# Editing a minibinder against a DUF2690 domain-containing protein

A loop tryptophan marked the binding site on the target, a DUF2690 domain-containing protein from Actinomycetes. It shared the site with a pair of aspartates and a nonpolar stretch ending in a proline.

Target sequence: MKSTALIAAAALTLLVAPDAQAASCSGRSCNDKDPVATGCSSGSTVADSSPMYPSGTAELRWSPTCKTNWVRITNYPGGDSGLRITVWSSSDRVGFIAPGTPGNHWGNMVYAPGCARGEVLYVAKDGSHQTERLASSDC

Starting minibinder, 66 residues: DKEKEMAKKQAKQAIEKEKNGGPSPEEIFEAIKLFGKDDEQFKGINWEKFKKEYFKELKKLKEENQ

This is the structural model for those sequences.
Amino acid sequence: MKSTALIAAAALTLLVAPDAQAASCSGRSCNDKDPVATGCSSGSTVADSSPMYPSGTAELRWSPTCKTNWVRITNYPGGDSGLRITVWSSSDRVGFIAPGTPGNHWGNMVYAPGCARGEVLYVAKDGSHQTERLASSDC
Amino acid sequence: DKEKEMAKKQAKQAIEKEKNGGPSPEEIFEAIKLFGKDDEQFKGINWEKFKKEYFKELKKLKEENQ
């Protein structure tokens, strides 16, 4: 009696870690572009953060891949205005107007290989005018 | 055509934010309309023309993504 043993070849499970996606821009060509859509946000780090009023967080993000900074807001409770986001370096300045709705928001990138600064202007639900200021460590 | 160029840029950026878990293009438009009056990039625009061109471009981009 012939027994055919099918040796299941061990499938080499290629766990392709998501490559750090190649960014679609680098340096000054990234000015005013979305950090997520360009791939610049992959591998980004927090250069600075500030609590927002009465809750939520504003972060200055850094992309070593793109040499850019932008502002990210998480867990914003909502307010009485839009979120006026500005990010700048010695050479460039980028603004973005986000809705004042609860949740997460982010602005666009500025080319900033050195010192980068960010600012968020908003009106909280209690009507108070608020400013969050962010600066990278090499400022 | 200033309004058309700006609307195409803004609609494209808004779709990209929505795809990545951000606010909708409609929410972003309302923020621009209400709070953009003090923003230099929107100085002197015809807001009715900007609105028309923004939603026209938004519809075009959503159809292209199907």

Every structure and binding outcome here was computed, and nothing was measured.

The binder's first helix faced the aspartates and the tryptophan. Its Lys9 and Gln13 met target Asp32, while Glu16, Lys17 and Asn20 lay against the patch formed by target Asp34, Val36, Ala37 and Trp106. A loop and the second helix gathered around target Pro99 and continued toward Ile97 and Gly82. Each variant was compared with the template, meaning the best design up to that point, which at first was the starting sequence.

## Glu16Ala

Replacing Glu16 in the binder's first helix with alanine left predicted binding about the same. The glutamate had rested on target Ala37, close to the like charge of Asp34, whereas alanine touched only Asp34. Relief of repulsion may have offset the lost packing, or neither may have mattered much. The edit was not kept.

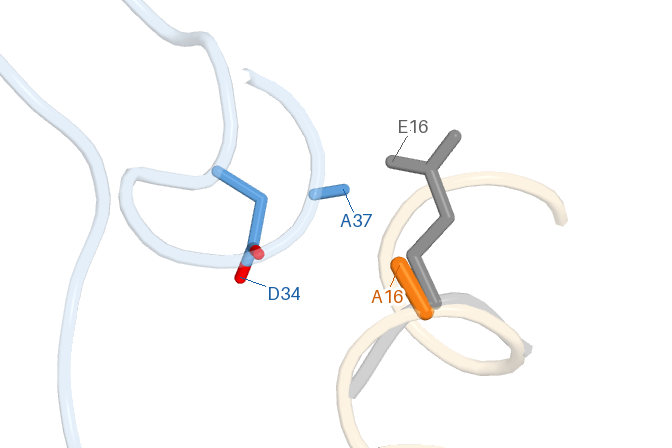
Glu16Ala beside target Asp34 and Ala37, with the old side chain in gray, the new one in orange and target residues in blue. These views use one predicted model apiece and draw its polar contacts as dashes; a bond that most other predictions lack is treated as absent in the text.

## Lys9Val

The Lys9Val variant, also edited in the first helix, was predicted to bind worse and was dropped. Lysine had formed a salt bridge with target Asp32, but the short, uncharged valine made no lasting contact. Binder Phe35 also lost its contact with target Ser81. The missing charge pair was the likeliest cause.

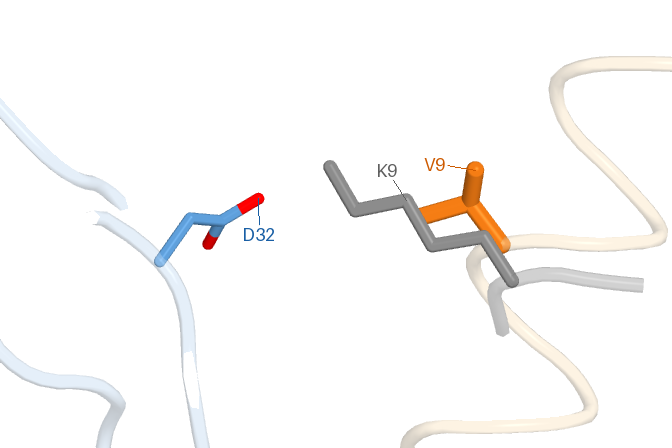
Lys9Val shown with target Asp32.

## Glu16Leu

Leucine in place of binder Glu16 tied with the template by the score. It preserved the contact with target Ala37 and removed the negative charge near Asp34. Together with the alanine result, this suggested that the like charges had cost little. The template stayed as it was.

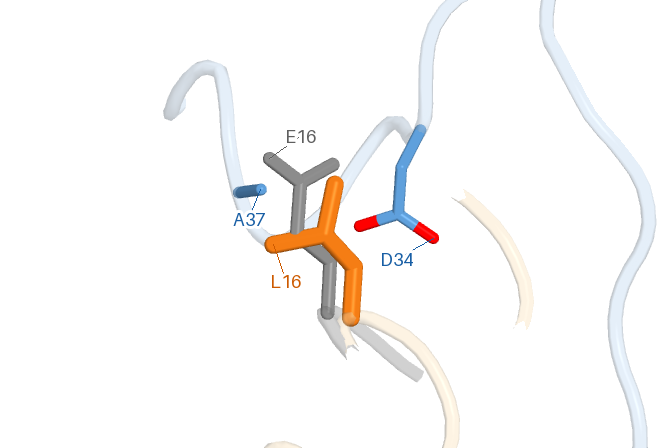
Glu16Leu next to target Asp34 and Ala37.

## Pro23Leu

Pro23Leu, in the loop between the binder's first and second helices, was far inferior by the score. Proline had nestled against target Pro99 and His105, and with leucine the binder could not be placed reliably on the target. Because proline restricts the backbone, it may have shaped the loop as well as supplying a compact contact. Pro23 was retained.

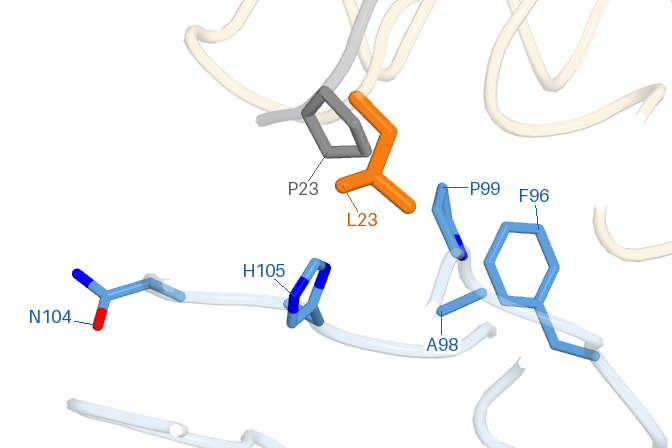
Pro23Leu among target Phe96, Ala98, Pro99, Asn104 and His105.

## Lys17Tyr

With tyrosine replacing Lys17 in the first helix, the binder was predicted to bind far worse. The lysine had paired with target Asp34, hydrogen-bonded to Asn108 and lain against the rings of Phe96 and Trp106. The variant yielded no trustworthy binding arrangement and was discarded. A rigid, neutral ring presumably could not stand in for a flexible hydrocarbon chain with a charged tip.

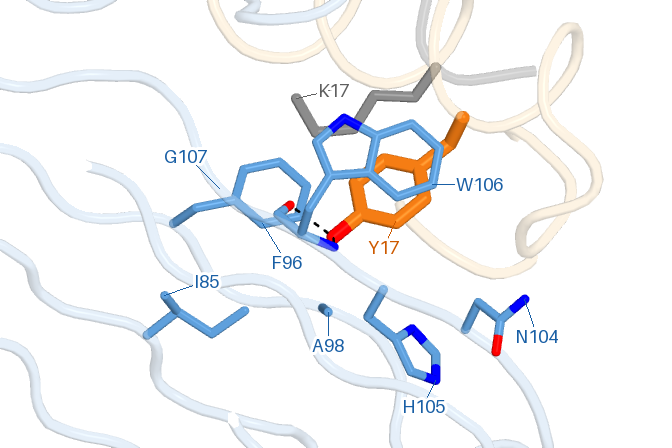
Lys17Tyr with nearby target residues, including Phe96, His105, Trp106 and Gly107.

## Gln41Met

Gln41Met, in the loop after the binder's second helix, was predicted to bind better and became the template. Glutamine had only grazed target Gly95, and methionine had no persistent partner, so direct contact did not explain the gain.

The interface shifted elsewhere. Binder Gln13 gained a hydrogen bond to the side chain of target Asp32, binder Glu16 settled against target Asp34, and binder Asn20 exchanged target Trp106 for Ala37. Binder Asp39 left target Ile97. The benefit may have come from a small change in how the binder sat.

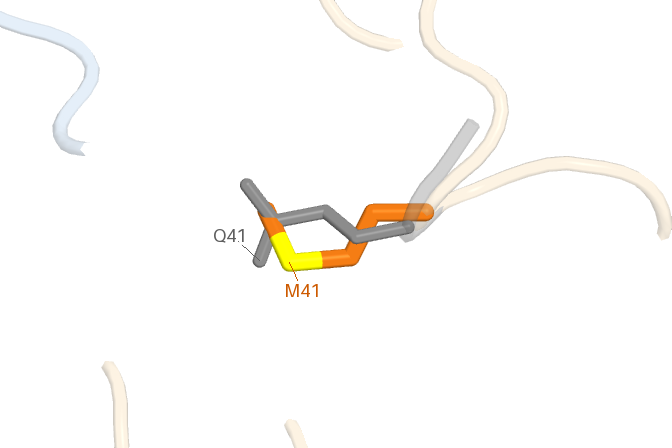
Gln41Met, with the old binder laid onto the new pose and no target residue near enough to draw.

## Asn20Tyr

By the score, Asn20Tyr was inferior to the new template and was not kept. Asparagine, late in the first helix, had touched target Val36 and Ala37. Tyrosine held both and also reached Trp106. However, binder Gln13 lost its hydrogen bond to the target Asp32 side chain, and binder Glu16 came away from target Asp34. In this template, accommodating the ring may have disturbed the rest of the helix.

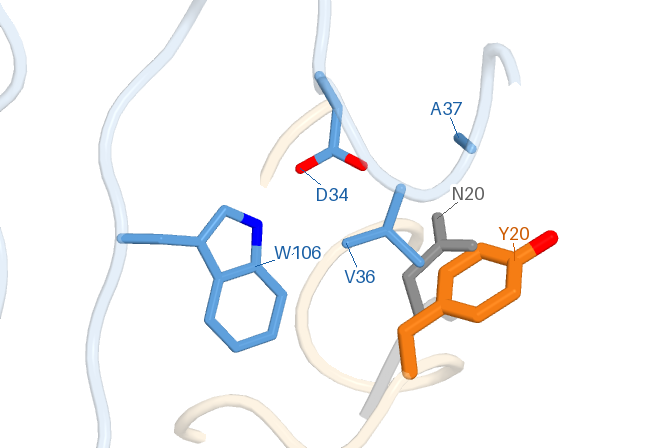
Asn20Tyr beside target Asp34, Val36, Ala37 and Trp106.

## Gln13Leu + Lys17Glu + Asn20Ser

The first-helix combination Gln13Leu + Lys17Glu + Asn20Ser was predicted to bind far worse and was set aside. No dependable complex emerged. Leucine could not make glutamine's hydrogen bonds to target Asp32, glutamate reversed the charge that had paired with target Asp34, and serine offered less surface to target Val36 and Ala37. The charge reversal was a plausible cause, but the variant did not isolate it.

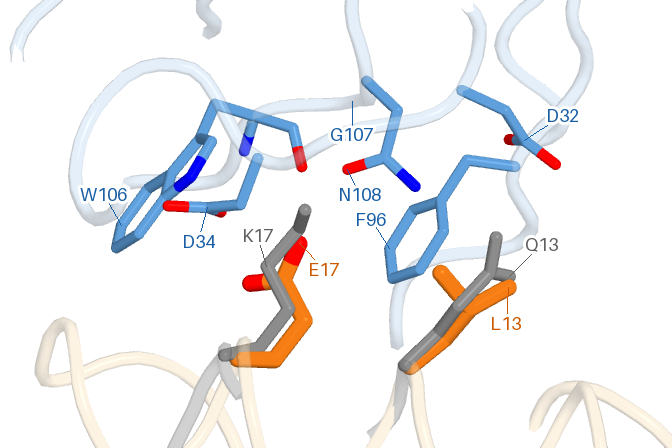
Lys17Glu and Gln13Leu laid onto the template's pose, with target Asp32, Asp34, Phe96, Trp106, Gly107 and Asn108.

## Lys17Arg

Arginine in place of binder Lys17 proved far inferior by the score, so lysine stayed. Arginine kept the salt bridge to target Asp34, the hydrogen bond to Asn108 and the packing against Phe96 and Trp106. It also bonded to the Trp106 backbone, though it no longer touched Gly107.

Meanwhile, binder Gln13 abandoned target Asp32 for Asn108, binder Glu16 left target Asp34, and binder Asp39 regained target Ile97. The broader charged group may have displaced its neighbors, and positive charge alone was evidently not enough.

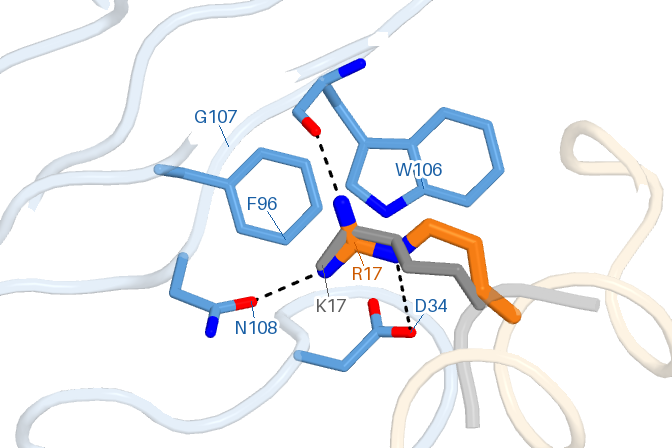
Lys17Arg among target Asp34, Phe96, Trp106, Gly107 and Asn108.

## Lys17Ala + Glu27Ala + Phe35Tyr

Predicted binding was far worse for Lys17Ala + Glu27Ala + Phe35Tyr, and the template stood. The variant's position on the target was uncertain. Ala17 lacked the reach and charge to pair with target Asp34. In the second helix, Ala27 shortened a side chain that had touched target Pro99, and Tyr35 added a hydroxyl to a ring that had lain against target Gly82, Leu83, Arg84 and Ile97. Earlier variants cast suspicion on the loss of lysine, but the effects could not be separated.

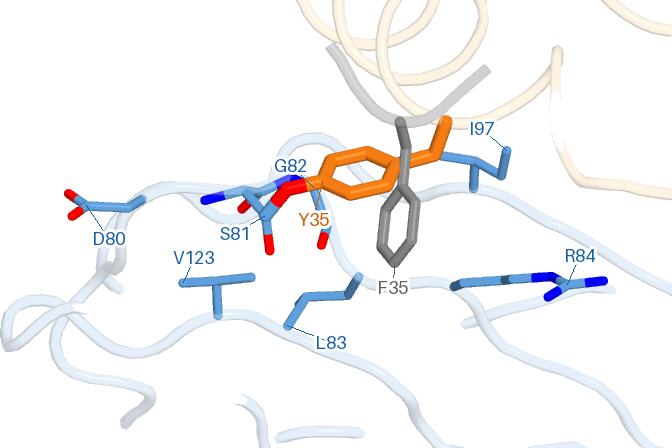
Phe35Tyr with surrounding target residues, including Gly82, Leu83, Arg84 and Ile97.

## Phe35Ile

Predicted binding was far better for Phe35Ile, in the second helix, and the edit joined Gln41Met in the template. Isoleucine touched the same target residues as phenylalanine had: Gly82, Leu83, Arg84 and Ile97. The contacts therefore did not explain the gain. One possibility was that a side chain smaller than the aromatic ring let the helix fit this surface more easily.

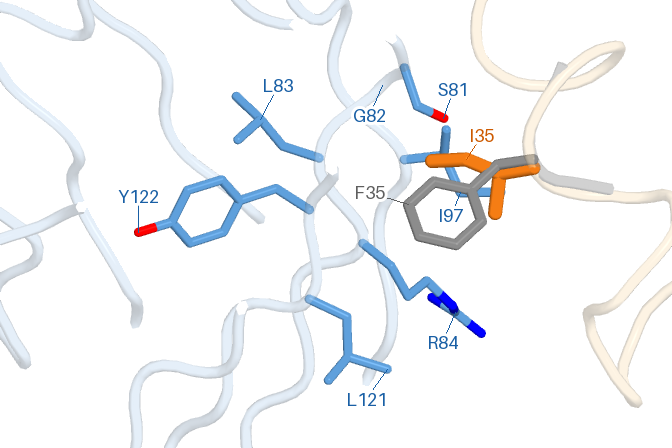
Phe35Ile with target residues including Ser81, Gly82, Leu83, Arg84 and Ile97.

## Glu16Asn

Glu16Asn, in the first helix, was far inferior to this template by the score and was dropped. Like glutamate, asparagine touched target Asp34 and Ala37. Binder Lys9, Gln13 and Asp39 gained contacts with target Asp32, Asn108 and Arg84, respectively, while binder Ile35 lost target Leu83. These shifts hardly accounted for so large a fall. Since the helix-friendly alanine and leucine had been tolerated earlier, asparagine's weak preference for helices was a possible reason.

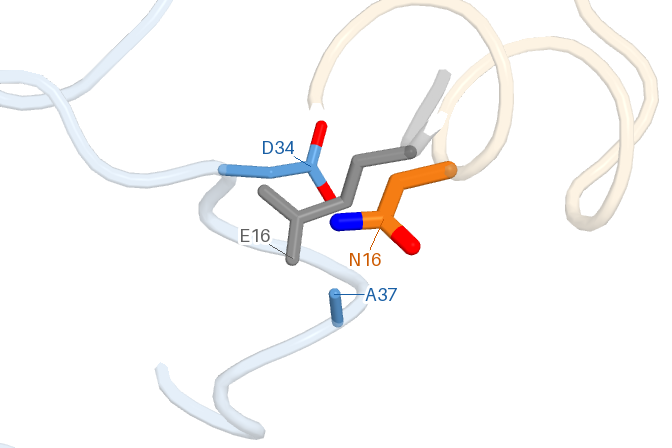
Glu16Asn beside target Asp34 and Ala37.

## Glu27Lys

Reversing a second-helix charge with Glu27Lys made no clear difference to predicted binding. Lysine kept glutamate's contact with target Pro99 and extended to Thr101, while binder Asp39 came against target Arg84. The position seemed indifferent to the sign of its charge, and the edit was not adopted at this step.

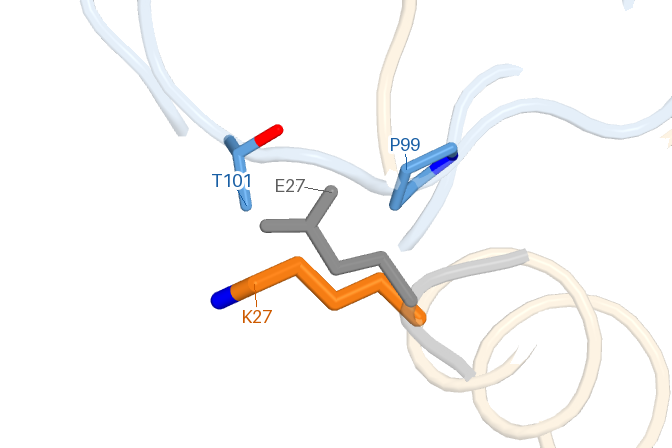
Glu27Lys next to target Pro99 and Thr101.

## Glu27Ala

Trimming binder Glu27 to alanine gave a variant level with the template by the score, and it was not kept. Alanine still touched target Pro99, suggesting that this contact needed only the base of the side chain. Further along the helix, binder Leu34 picked up target Ser81 and binder Ile35 lost target Leu83.

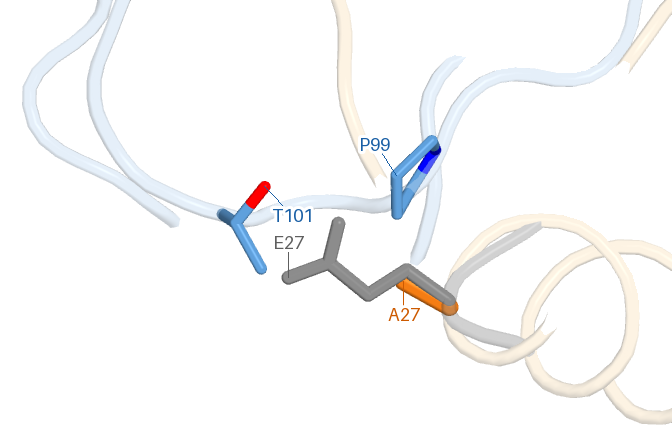
Glu27Ala shown with target Pro99 and Thr101.

## Ile35Glu

The Ile35Glu variant was predicted to bind about as well as the template, which kept isoleucine. Glutamate lay against target Gly82, Arg84 and Ile97, lost Leu83 and hydrogen-bonded to the Gly82 backbone. Binder Lys9, Gln13 and Leu34 gained contacts, while binder Glu16 left target Asp34. That a charged residue could match isoleucine suggested the earlier gain owed more to removing the ring than to nonpolar character.

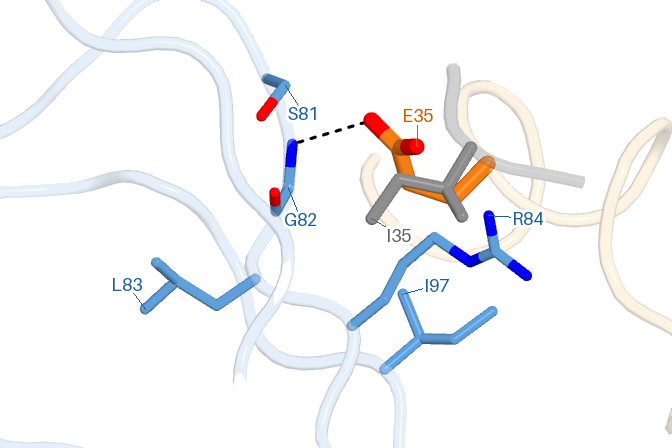
Ile35Glu among target Ser81, Gly82, Leu83, Arg84 and Ile97.

## Gln13Met + Glu16Asp + Ala31Leu

Combining Gln13Met + Glu16Asp + Ala31Leu gave a far inferior variant by the score, and none of the edits was kept. The binder found no convincing placement. Methionine lacked the amide that had bonded to target Asp32, and aspartate put a poor helix former opposite target Asp34 and Ala37. In the second helix, leucine added bulk where alanine had fitted against target Pro99. Any of these could have contributed.

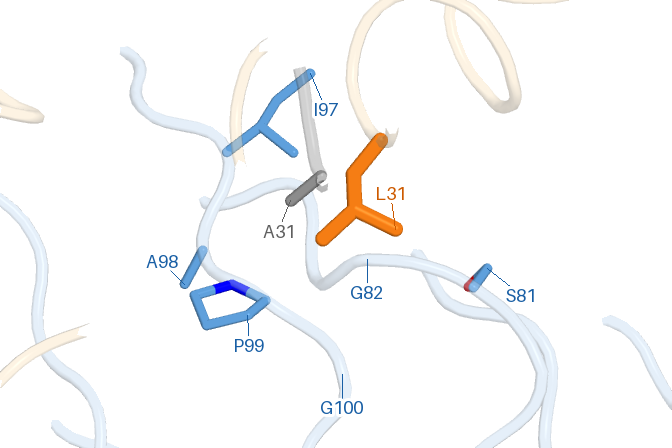
Ala31Leu with target residues including Ile97, Ala98, Pro99 and Gly100.

## Lys17Arg on the Ile35 template

Made on the template carrying Ile35, Lys17Arg was again predicted to bind far worse and was rejected. Arginine reproduced lysine's contacts with target Asp34, Phe96, Trp106 and Asn108, and added a bond to the Trp106 backbone. Binder Gln13 lost its bond to the target Asp32 backbone and met Phe96 and Asn108. Binder Glu16 and Ile35 lost target Asp34 and Leu83, respectively. The recurring disturbance of Gln13 and Glu16 supported the idea that arginine fitted at its neighbors' expense.

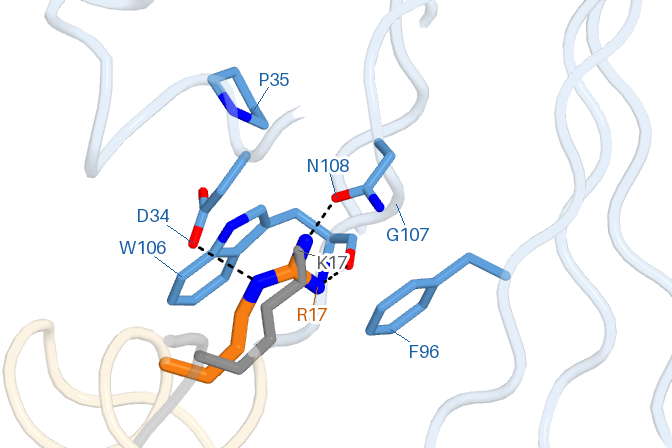
Lys17Arg with target Asp34, Pro35, Phe96, Trp106, Gly107 and Asn108.

## Glu3Asp + Asn20Tyr + Glu27Lys

Together, Glu3Asp + Asn20Tyr + Glu27Lys were superior by the score, and all were carried forward. Position 3, early in the first helix, had no stable target contact before or after. Tyr20 added target Trp106 to asparagine's contacts with Val36 and Ala37, and Lys27 rested on target Pro99 as glutamate had. Binder Leu34, Asp39 and Met41 gained target Ser81, Ile97 and Gly95, respectively, while binder Ile35 lost target Leu83.

Unlike in the earlier Asn20Tyr variant, binder Gln13 and Glu16 kept their contacts, which may have helped. Both the template and the accompanying edits differed, however, so no single edit could take the credit.

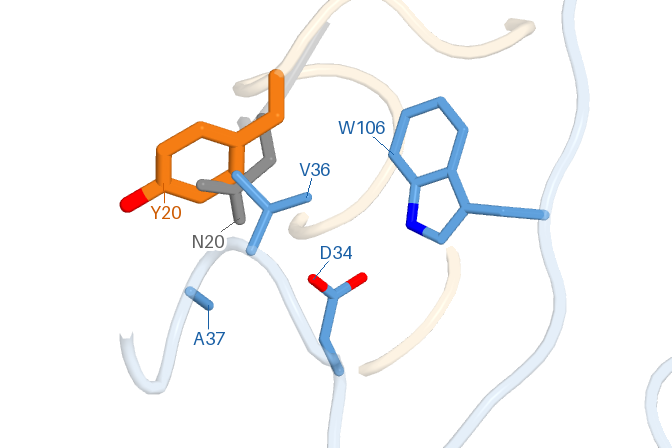
Asn20Tyr shown with target Asp34, Val36, Ala37 and Trp106.

## The final design

The best design carried Glu3Asp + Asn20Tyr + Glu27Lys + Phe35Ile + Gln41Met. It was predicted to bind far better than the start, and its interface was modelled with confidence.

Final sequence: DKDKEMAKKQAKQAIEKEKYGGPSPEKIFEAIKLIGKDDEMFKGINWEKFKKEYFKELKKLKEENQ

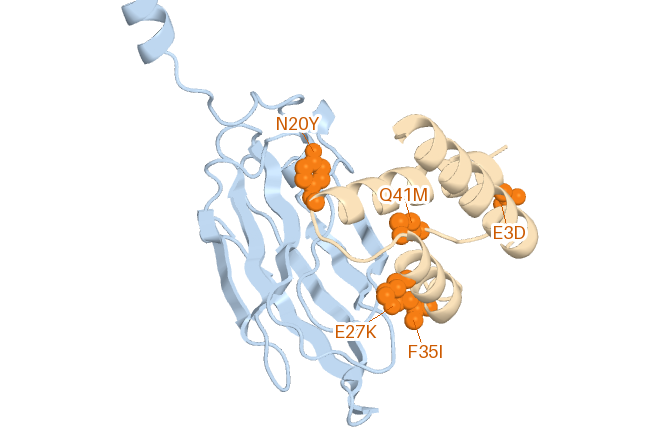
The whole final complex, with the target in pale blue, the binder in pale orange and side chains that differ from the start as orange spheres.

## What the predictions favored

On the binder's first helix, the predictions favored partners for the target's aspartates: a positive Lys9 and a hydrogen-bonding Gln13 at target Asp32, and above all Lys17 at target Asp34. That slender lysine also served target Phe96, Trp106 and Asn108, and every variant replacing it was predicted to bind far worse, even with arginine. Binder position 16 accepted the helix formers glutamate, alanine and leucine, but not asparagine. Tyrosine at position 20 reached target Trp106, yet was favored only alongside other edits.

Around target Pro99, the predictions favored keeping binder Pro23 in the loop, while position 27 tolerated either charge or alanine. Ala31 stayed small, although a larger residue was tried only in combination. Against target Gly82, Arg84 and Ile97, binder position 35 did best with a medium-sized, nonaromatic side chain, either isoleucine or glutamate. Methionine was preferred to glutamine at position 41, apparently for indirect reasons.

The changes to avoid were removing Lys9 or Lys17, replacing the loop proline, and adding a contact at the cost of binder Gln13's hydrogen bonds to target Asp32.